# Designing a minibinder for an HTH hxlR-type domain-containing protein

The target is an HTH hxlR-type domain-containing protein.

Target sequence: MAAMDLFGRRWALRILWELRAGPLGARTLLARCEGLSSSVLYQRLRELTANGIIAPSADGYELTRLGAALSHALQPLNEWAITWAQAQELNDRNPAEA

Starting binder sequence: SGDDEEEEEEAISRIKELGSLATELVKFAQENSDKKKIKKKLKSITKRGEEIVAESKNKKVMKFILKLFLSLLFLFLNN

Folding the sequences together gives this model.
């Protein structure tokens, strides 16, 4: 389902966004990524680690230099996705054209 | 360690190229409502993204990154 794929890709982007200010442990990431199961979170973390986007550290997970570059490059898409989701939410609550 | 640093800098530069392509497509789609033109532009962007990956030193990582970009772009254009 396309919506589930977007949701999965957005949670990967959300993880990168949350790590922008420093390392976070998996429990903190799980709490901040509402609606994401522990198993899916760990799957995303393994994918990002395997591709050198994040790295484990004593304080949890942190962005690599590559991960920081990726997070920055994806920021306009992430901002667009947020704007799009807000527009869809308004349409659902008020079907009349805004 | 110098080789690793050069490969990392090259990958960062390639990520920036992909980001520019994605921004170009989003801007094109915001200015054009013709779905056929948008699909043609996406095909062009995809081909350029694949060329960037093919020229990259770390093709595995860049393929993963390209997949992320294309997945988001595809969902953008389907909505």
């Amino acid at each position: 389902m396309a919506a589930m794929d977007l949701f999965g890709r957005r949670w990967a982007l959300r993880i990168l966004w949350e790590l922008r200010a420093g390392p976070l442990g998996a429990r903190t990431l799980l709490a901040r990524c509402e609606g994401l199961s522990s198993s899916v979170l760990y799957q995303r973390l393994r994918e990002l680690t395997a591709n050198g986007i994040i790295a484990p550290s004593a304080d949890g997970y942190e962005l690599t230099r590559l991960g920081a570059a990726l997070s920055h490059a994806l920021q306009p898409l992430n901002e667009w996705a947020i704007t799009w989701a807000q527009a869809q939410e308004l349409n659902d609550r008020n079907p009349a054209e805004a | 360690s110098g080789d690793d640093e050069e490969e990392e800098e090259e990958a960062i530069s390639r990520i920036k190229e992909l980001g520019s392509l994605a921004t170009e497509l989003v801007k094109f789609a915001q200015e054009n409502s013709d779905k056929k033109k948008i699909k043609k532009k996406l095909k062009s962007i995809t081909k350029r993204g694949e060329e960037i990956v093919a020229e990259s030193k770390n093709k595995k990582v860049m393929k993963f990154i390209l997949k992320l970009f294309l997945s988001l772009l595809f969902l953008f254009l389907n909505n």

All structures and binding effects described here are computed predictions, not measurements.

## 1. E9F + I12V

How does the E9F + I12V variant bind compared with the starting design?

Result: It is predicted to bind about as well, so neither edit is kept. In binder helix 1, F9 gives up a salt bridge to target R65 and only grazes it. The shorter V12 still meets target R65 and A69 but loses L66. Binder E8 picks up that contact, which may compensate.

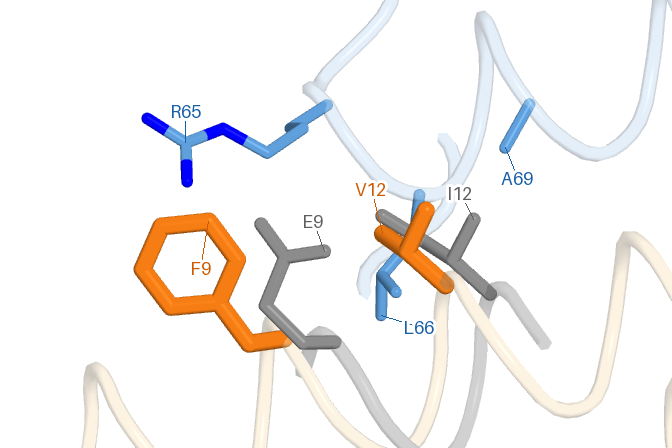
I12V + E9F beside target R65, L66 and A69, with old side chains gray, new ones orange and target residues blue. The close-ups each come from a single predicted structure, whose polar contacts are dashed; the discussion ignores those that don't recur across predictions.

## 2. F64M + L72F + F76Y

Would F64M + L72F + F76Y make a stronger or a weaker candidate?

Result: Weaker, by prediction, so the starting design stays. In binder helix 3, M64 keeps target N51 and gains I53 but loses E47 and L48. F72 keeps target L13 and L77, while Y76 adds W84 to W80. Binder I65 and L73 also lose contacts. Removing the ring at 64 may hurt, but no edit is isolated.

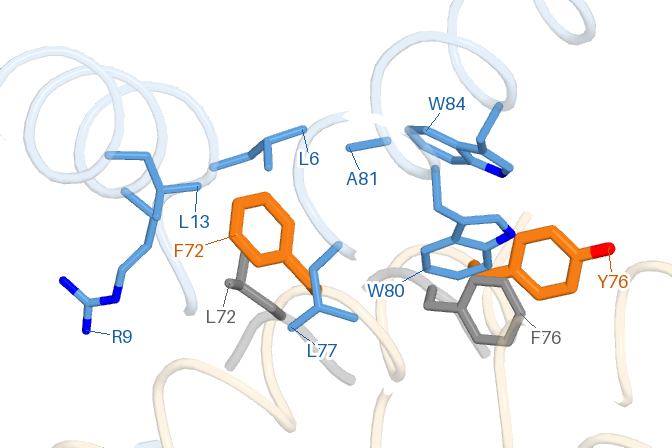
L72F + F76Y near target L13, L77, W80 and W84.

## 3. G2P + V26L

Does the binder hold the target better with G2P + V26L?

Result: Yes, predicted binding improves, and this becomes the best design so far. In binder helix 1, the longer L26 keeps valine's contact with target L77 and also reaches W80, while binder F76 gains target A81. Position 2 makes no lasting contact before or after. Added hydrophobic packing is a plausible cause, though the proline could contribute indirectly.

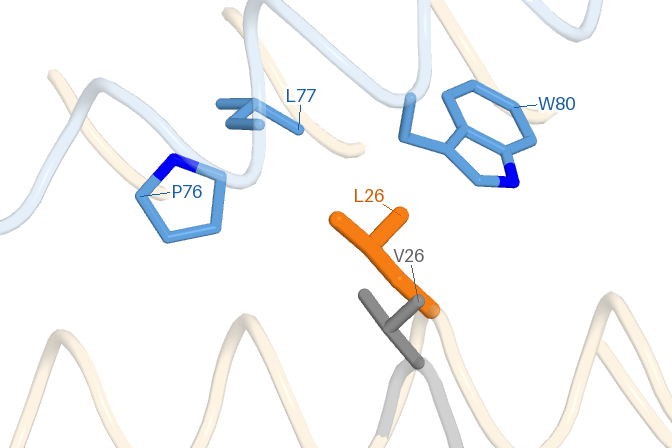
V26L beside target P76, L77 and W80.

## 4. L26V + L75F

Is L26V + L75F predicted to improve on the best design so far?

Result: No, it is roughly equal and is set aside. Back as valine, binder position 26 touches target W80 but not L77. In helix 3, F75 keeps target L6 and loses R10, while binder F76 trades target L77 for W84. The contacts do not explain why these losses are tolerated, but leucine at 26 seems not to be essential.

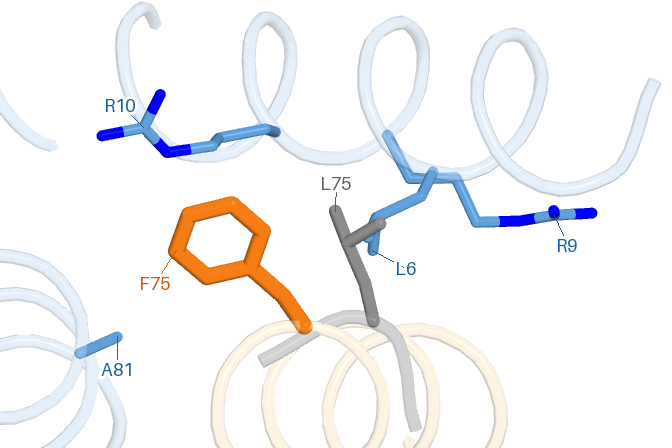
L75F near target L6, R9 and R10.

## 5. E9R + F64L

How does E9R + F64L compare with the best design so far?

Result: It is predicted to bind more weakly, and both edits are dropped. Binder position 9 loses its salt bridge to target R65 and now carries the same charge as that residue. Binder L64 reaches only target N51, where phenylalanine also covers E47 and L48. Either the charge reversal or the smaller hydrophobic surface could be responsible.

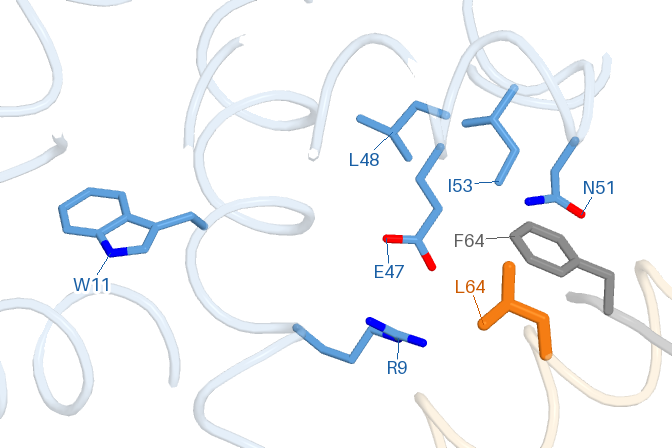
F64L beside target E47, L48, N51 and I53.

## 6. T23M + F74Y

Would T23M + F74Y be a stronger or a weaker candidate?

Result: Stronger, the prediction suggests, and both edits are carried forward. In binder helix 1, T23 only brushes target P76, whereas the longer, nonpolar M23 lies against P76 and L77. Position 74 in helix 3 has no stable target contact with either ring. Better coverage of the hydrophobic patch may explain the gain, although the edits are not tested separately.

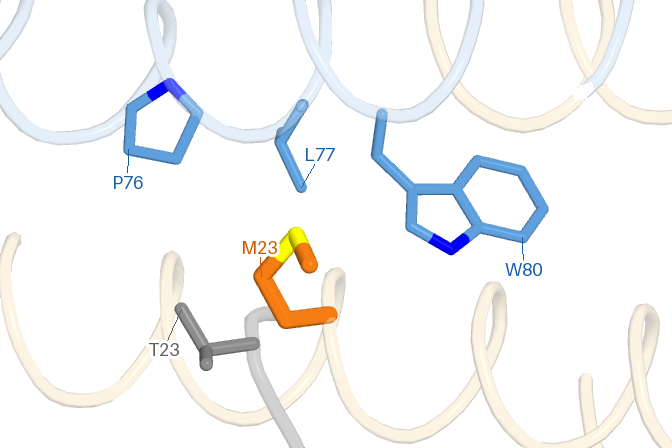
T23M beside target P76, L77 and W80.

## 7. L26F + K27R + L72P

Does the design bind better with L26F + K27R + L72P?

Result: No, predicted binding is worse, and the variant is discarded. Binder F26 retains target L77 and W80, and position 27 stays off the interface. P72 exchanges target R10 and L74 for L13 and A81, while binder L75 and F76 lose contacts. Proline cannot donate a backbone hydrogen bond, so it may distort this end of helix 3.

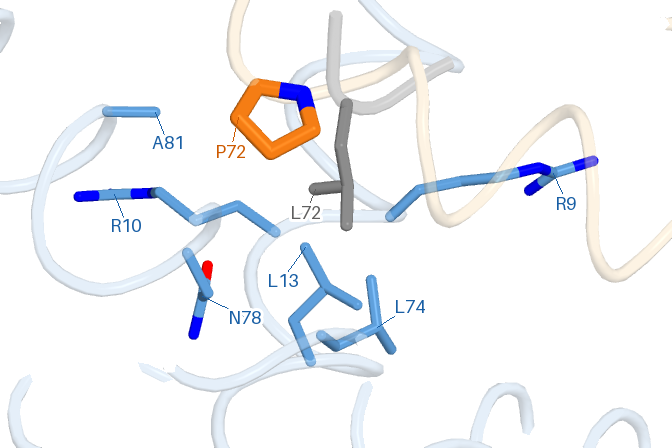
L72P near target R10, L13, L74 and A81.

## 8. E9K + A22Y

Is E9K + A22Y expected to be an improvement?

Result: No, it is a predicted step backward and is not kept. Binder K9 loses glutamate's light contact with target R65. Further along helix 1, the small A22 nestles against target L77, but Y22 finds no steady partner. The ring may be too large for that space, though the positive charge at 9 could also matter.

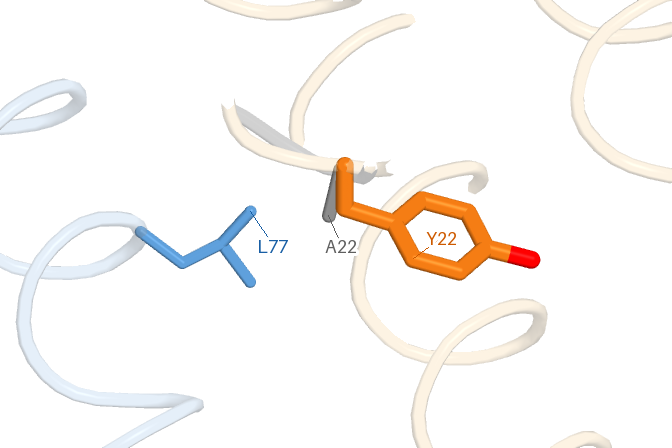
A22Y near target L77.

## 9. M23R + L72M

How does M23R + L72M bind relative to the best design so far?

Result: Its modelled binding is weaker, so neither edit stays. Binder R23 keeps target P76 but loses L77, and it puts a charge beside a nonpolar patch. M72 shifts from target R10 and L74 to L13 and L77, while binder F76 loses target L77. Disturbed packing around that leucine is a possible cause.

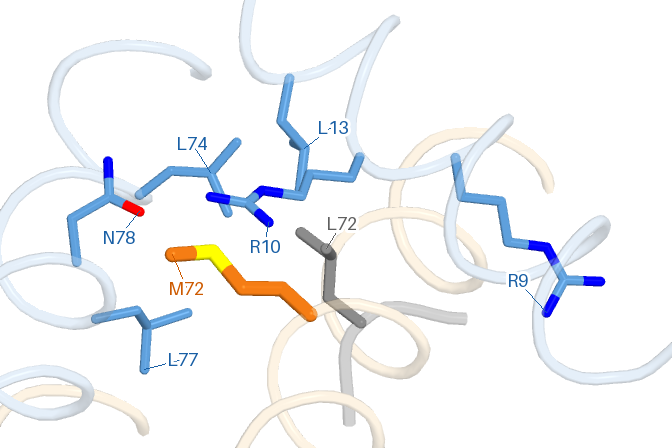
L72M among target R10, L13, L74 and L77.

## 10. A11L + L75F

Would A11L + L75F give a stronger or a weaker candidate?

Result: Neither; it is predicted to be equivalent and is left behind. In binder helix 1, L11 rests against target L66, which alanine scarcely reaches. F75 meets target L6 and R10 just as leucine does, and binder K60 gains a hydrogen bond to target N51. The added contacts bring no evident benefit.

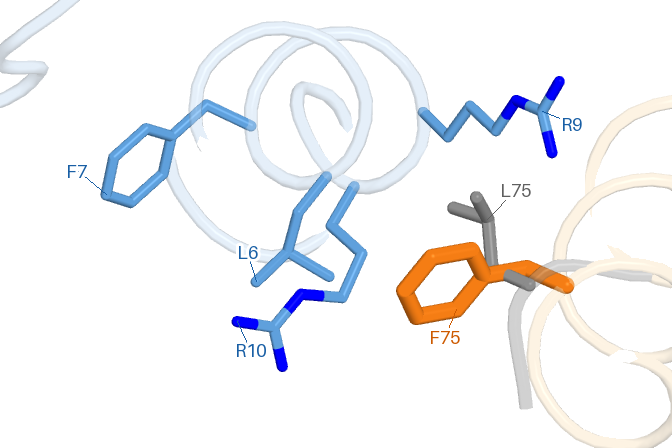
L75F beside target L6, F7, R9 and R10.

## 11. F64R + L75Q

Is the target bound better with F64R + L75Q?

Result: No, predicted binding is far worse, and both edits are dropped. Binder R64 only skims target N51, giving up the ring's packing with E47 and L48. Q75 leaves target L6 and R10 to lie against R9 and hydrogen-bond with it. That bond apparently cannot make up for replacing two hydrophobic side chains on helix 3 with polar ones.

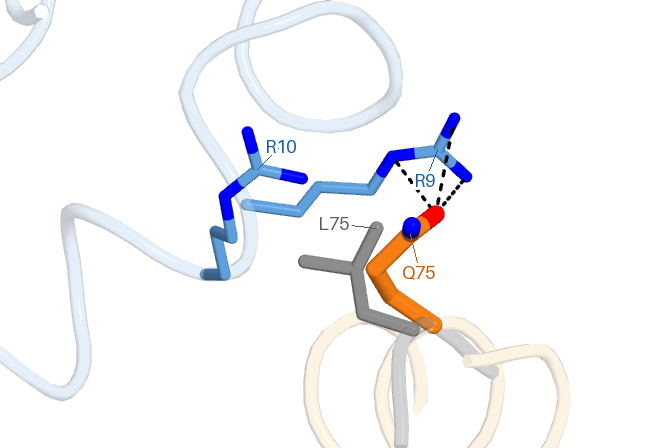
L75Q near target R9 and R10, with the old binder overlaid on the new pose.

## 12. E10D + M23E + L25M

Is E10D + M23E + L25M predicted to outdo the best design so far?

Result: No, it comes out about level and is not adopted. Binder positions 10 and 25 in helix 1 make no regular target contact before or after. E23 keeps target L77 but loses P76, and binder F64 takes over target I53 from binder I65. Position 23 therefore seems able to tolerate a charged side chain, at least in this combination.

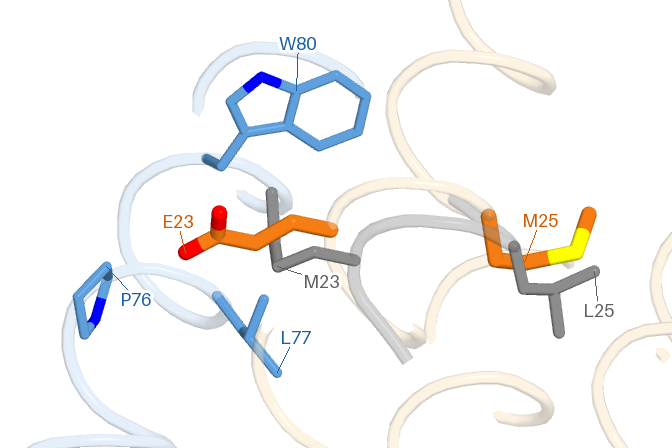
M23E + L25M with target P76, L77 and W80.

## 13. K60W + F69W

How does binding with K60W + F69W compare with the best design so far?

Result: It is predicted to be far weaker, and the variant is discarded. Before these helix 3 edits, binder K60 hydrogen-bonds to the backbone of target A50, and F69 sits among target L70, A73, L74 and L77. The variant cannot be placed reliably on the target, so its contacts are unknown. Tryptophan may overfill the site at 69, though replacing K60 could also contribute.

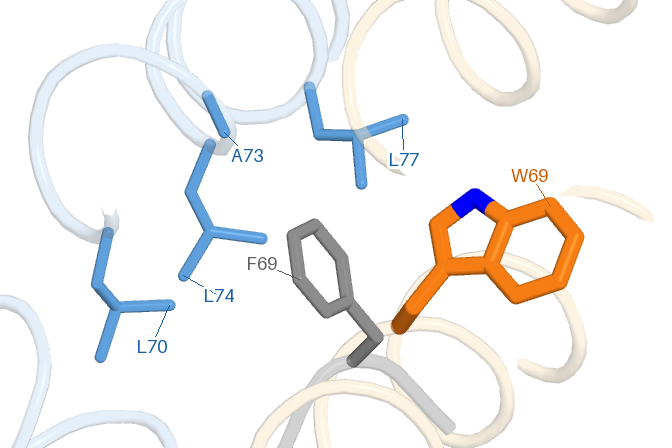
F69W with target L70, A73, L74 and L77.

## 14. G19N + I65A + L75F

Would G19N + I65A + L75F be a stronger or a weaker binder?

Result: Much weaker, by prediction, so none of the edits is kept. In binder helix 1, N19 presses against target A73, which glycine only grazes. In helix 3, A65 loses target I53 and hardly reaches L70, while F75 retains only a faint contact with L6. Since L75F is tolerated in variants 4 and 10, crowding at 19 or lost bulk at 65 is the likelier cause.

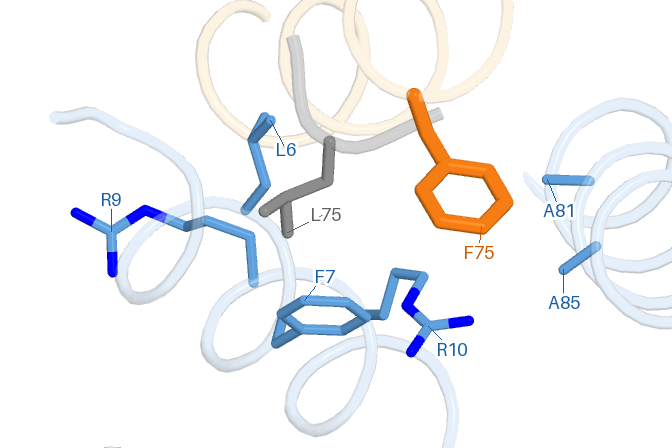
L75F with target L6, F7, R9 and R10.

## 15. E8D + L68P + F69L

Does E8D + L68P + F69L make the design bind better?

Result: No, computed binding is far worse, and the edits are set aside. In binder helix 1, the shorter D8 loses the salt bridge to target R65. P68 swaps light contacts with target A12 and L70 for one with R9, and may bend helix 3. L69 only brushes target L74 and L77, losing L70 and A73. Any of these could do harm.

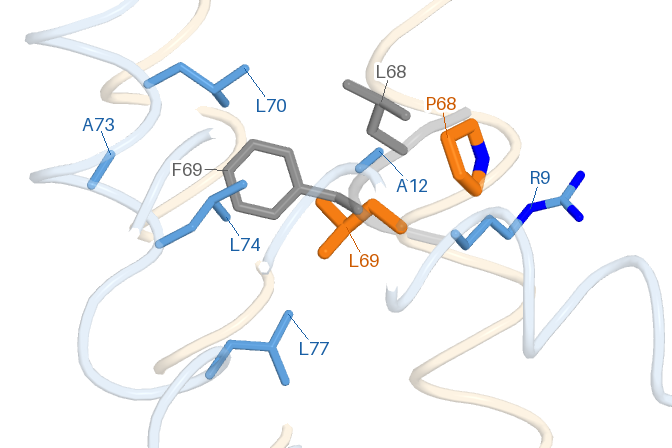
F69L + L68P near target R9, A12, L70, A73, L74 and L77.

## 16. A22H + M23I

Is A22H + M23I predicted to be an advance on the best design so far?

Result: No, it is a step back and is dropped. Binder H22 still meets target L77, but I23 loses both P76 and L77, and binder F76 also slips off target L77. Branched isoleucine may lack methionine's reach, or the larger residue at 22 may push helix 1 out of place.

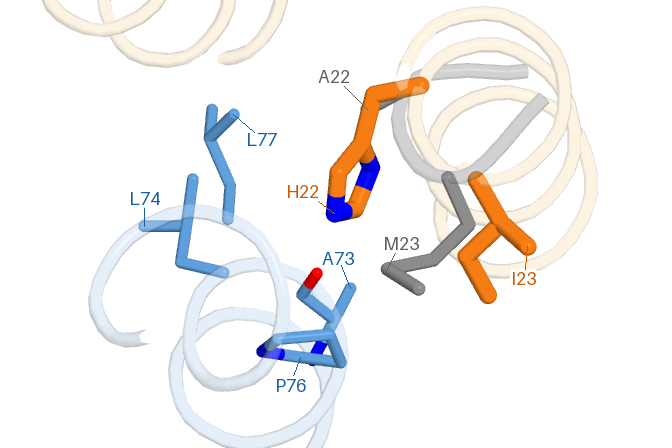
M23I + A22H near target A73, L74, P76 and L77, with the old binder overlaid on the new pose.

## 17. S71A + L72A + F76I

Would S71A + L72A + F76I make a stronger or a weaker candidate?

Result: Stronger, according to the prediction, and all three edits are carried forward. In binder helix 3, A71 keeps serine's contact with target R9, and A72 moves from R10 and L74 to L13. I76 adds target W80 to L77 and A81. Binder K67 and L68 now lie against target R9, although K67 brings a like charge close and F69 loses target L77. Smaller side chains at 72 and 76 may let the helix settle closer, and alanine favors a helix more than serine does, but no single edit can be credited.

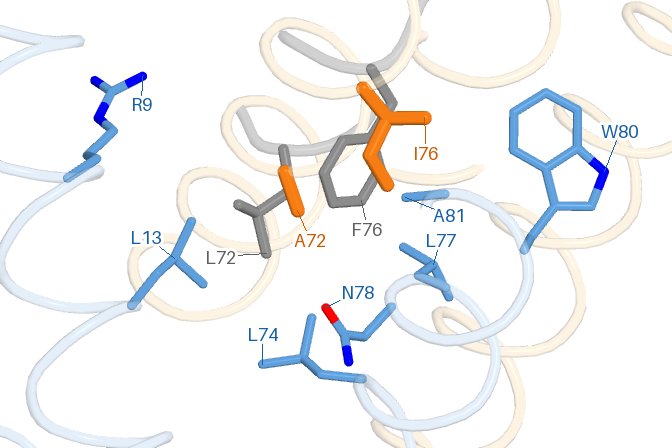
F76I + L72A among target R9, L13, L77, W80 and A81.

## 18. Q30L + K60S

Does the binder hold the target better with Q30L + K60S?

Result: No, predicted binding is about the same, and neither edit is kept. In binder helix 1, L30 stays against target W80 but cannot form glutamine's hydrogen bond. S60 lightly touches target N51, where lysine also brushes A50. Neither that bond nor the lysine appears essential.

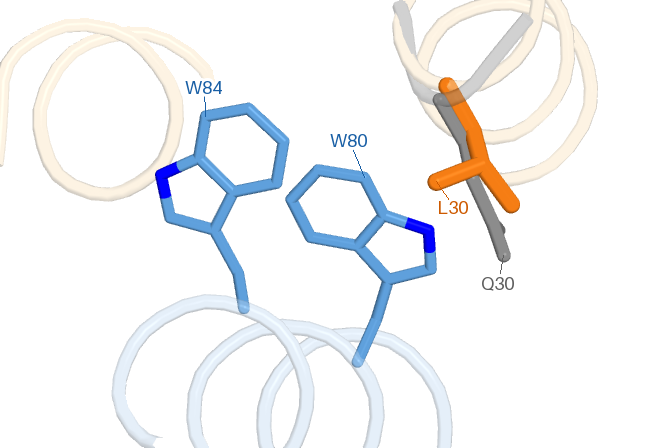
Q30L beside target W80 and W84.

## Which design is best overall?

Variant 17 is best, carrying G2P + T23M + V26L + S71A + L72A + F74Y + F76I. It is predicted to bind far better than the starting design, and its interface is modelled with confidence.

Final binder sequence: SPDDEEEEEEAISRIKELGSLAMELLKFAQENSDKKKIKKKLKSITKRGEEIVAESKNKKVMKFILKLFLAALYLILNN

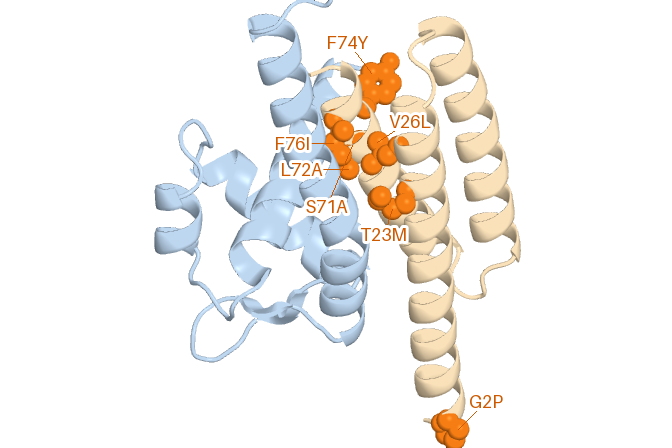
The final complex, with the target pale blue, the binder pale orange and side chains that differ from the start as orange spheres.

## What does this target want from a binder?

The predictions favor a mostly hydrophobic face on binder helices 1 and 3. Because edits come in groups, preferences at single positions are inferences.

On helix 3, they favor phenylalanine at 64 against target E47, L48 and N51, isoleucine at 65 against I53 and L70, and phenylalanine at 69 against L70, A73 and L74. Alanines at 71 and 72 work well together with isoleucine at 76, which meets target L77, W80 and A81. Position 75 accepts leucine or phenylalanine near target L6.

On helix 1, binder E8 pairs with target R65, while I12 and I15 cover target L66 and A69. The predictions favor a small residue at 22, with methionine at 23 and leucine at 26 spanning target P76, L77 and W80, though those two positions allow some variation.

Changes to avoid are those seen only in variants with weaker predicted binding: proline within helix 3, replacement of binder F64 or F69, alanine at 65, glutamine at 75, added bulk at 19 or 22, and a positive charge at 9 near target R65.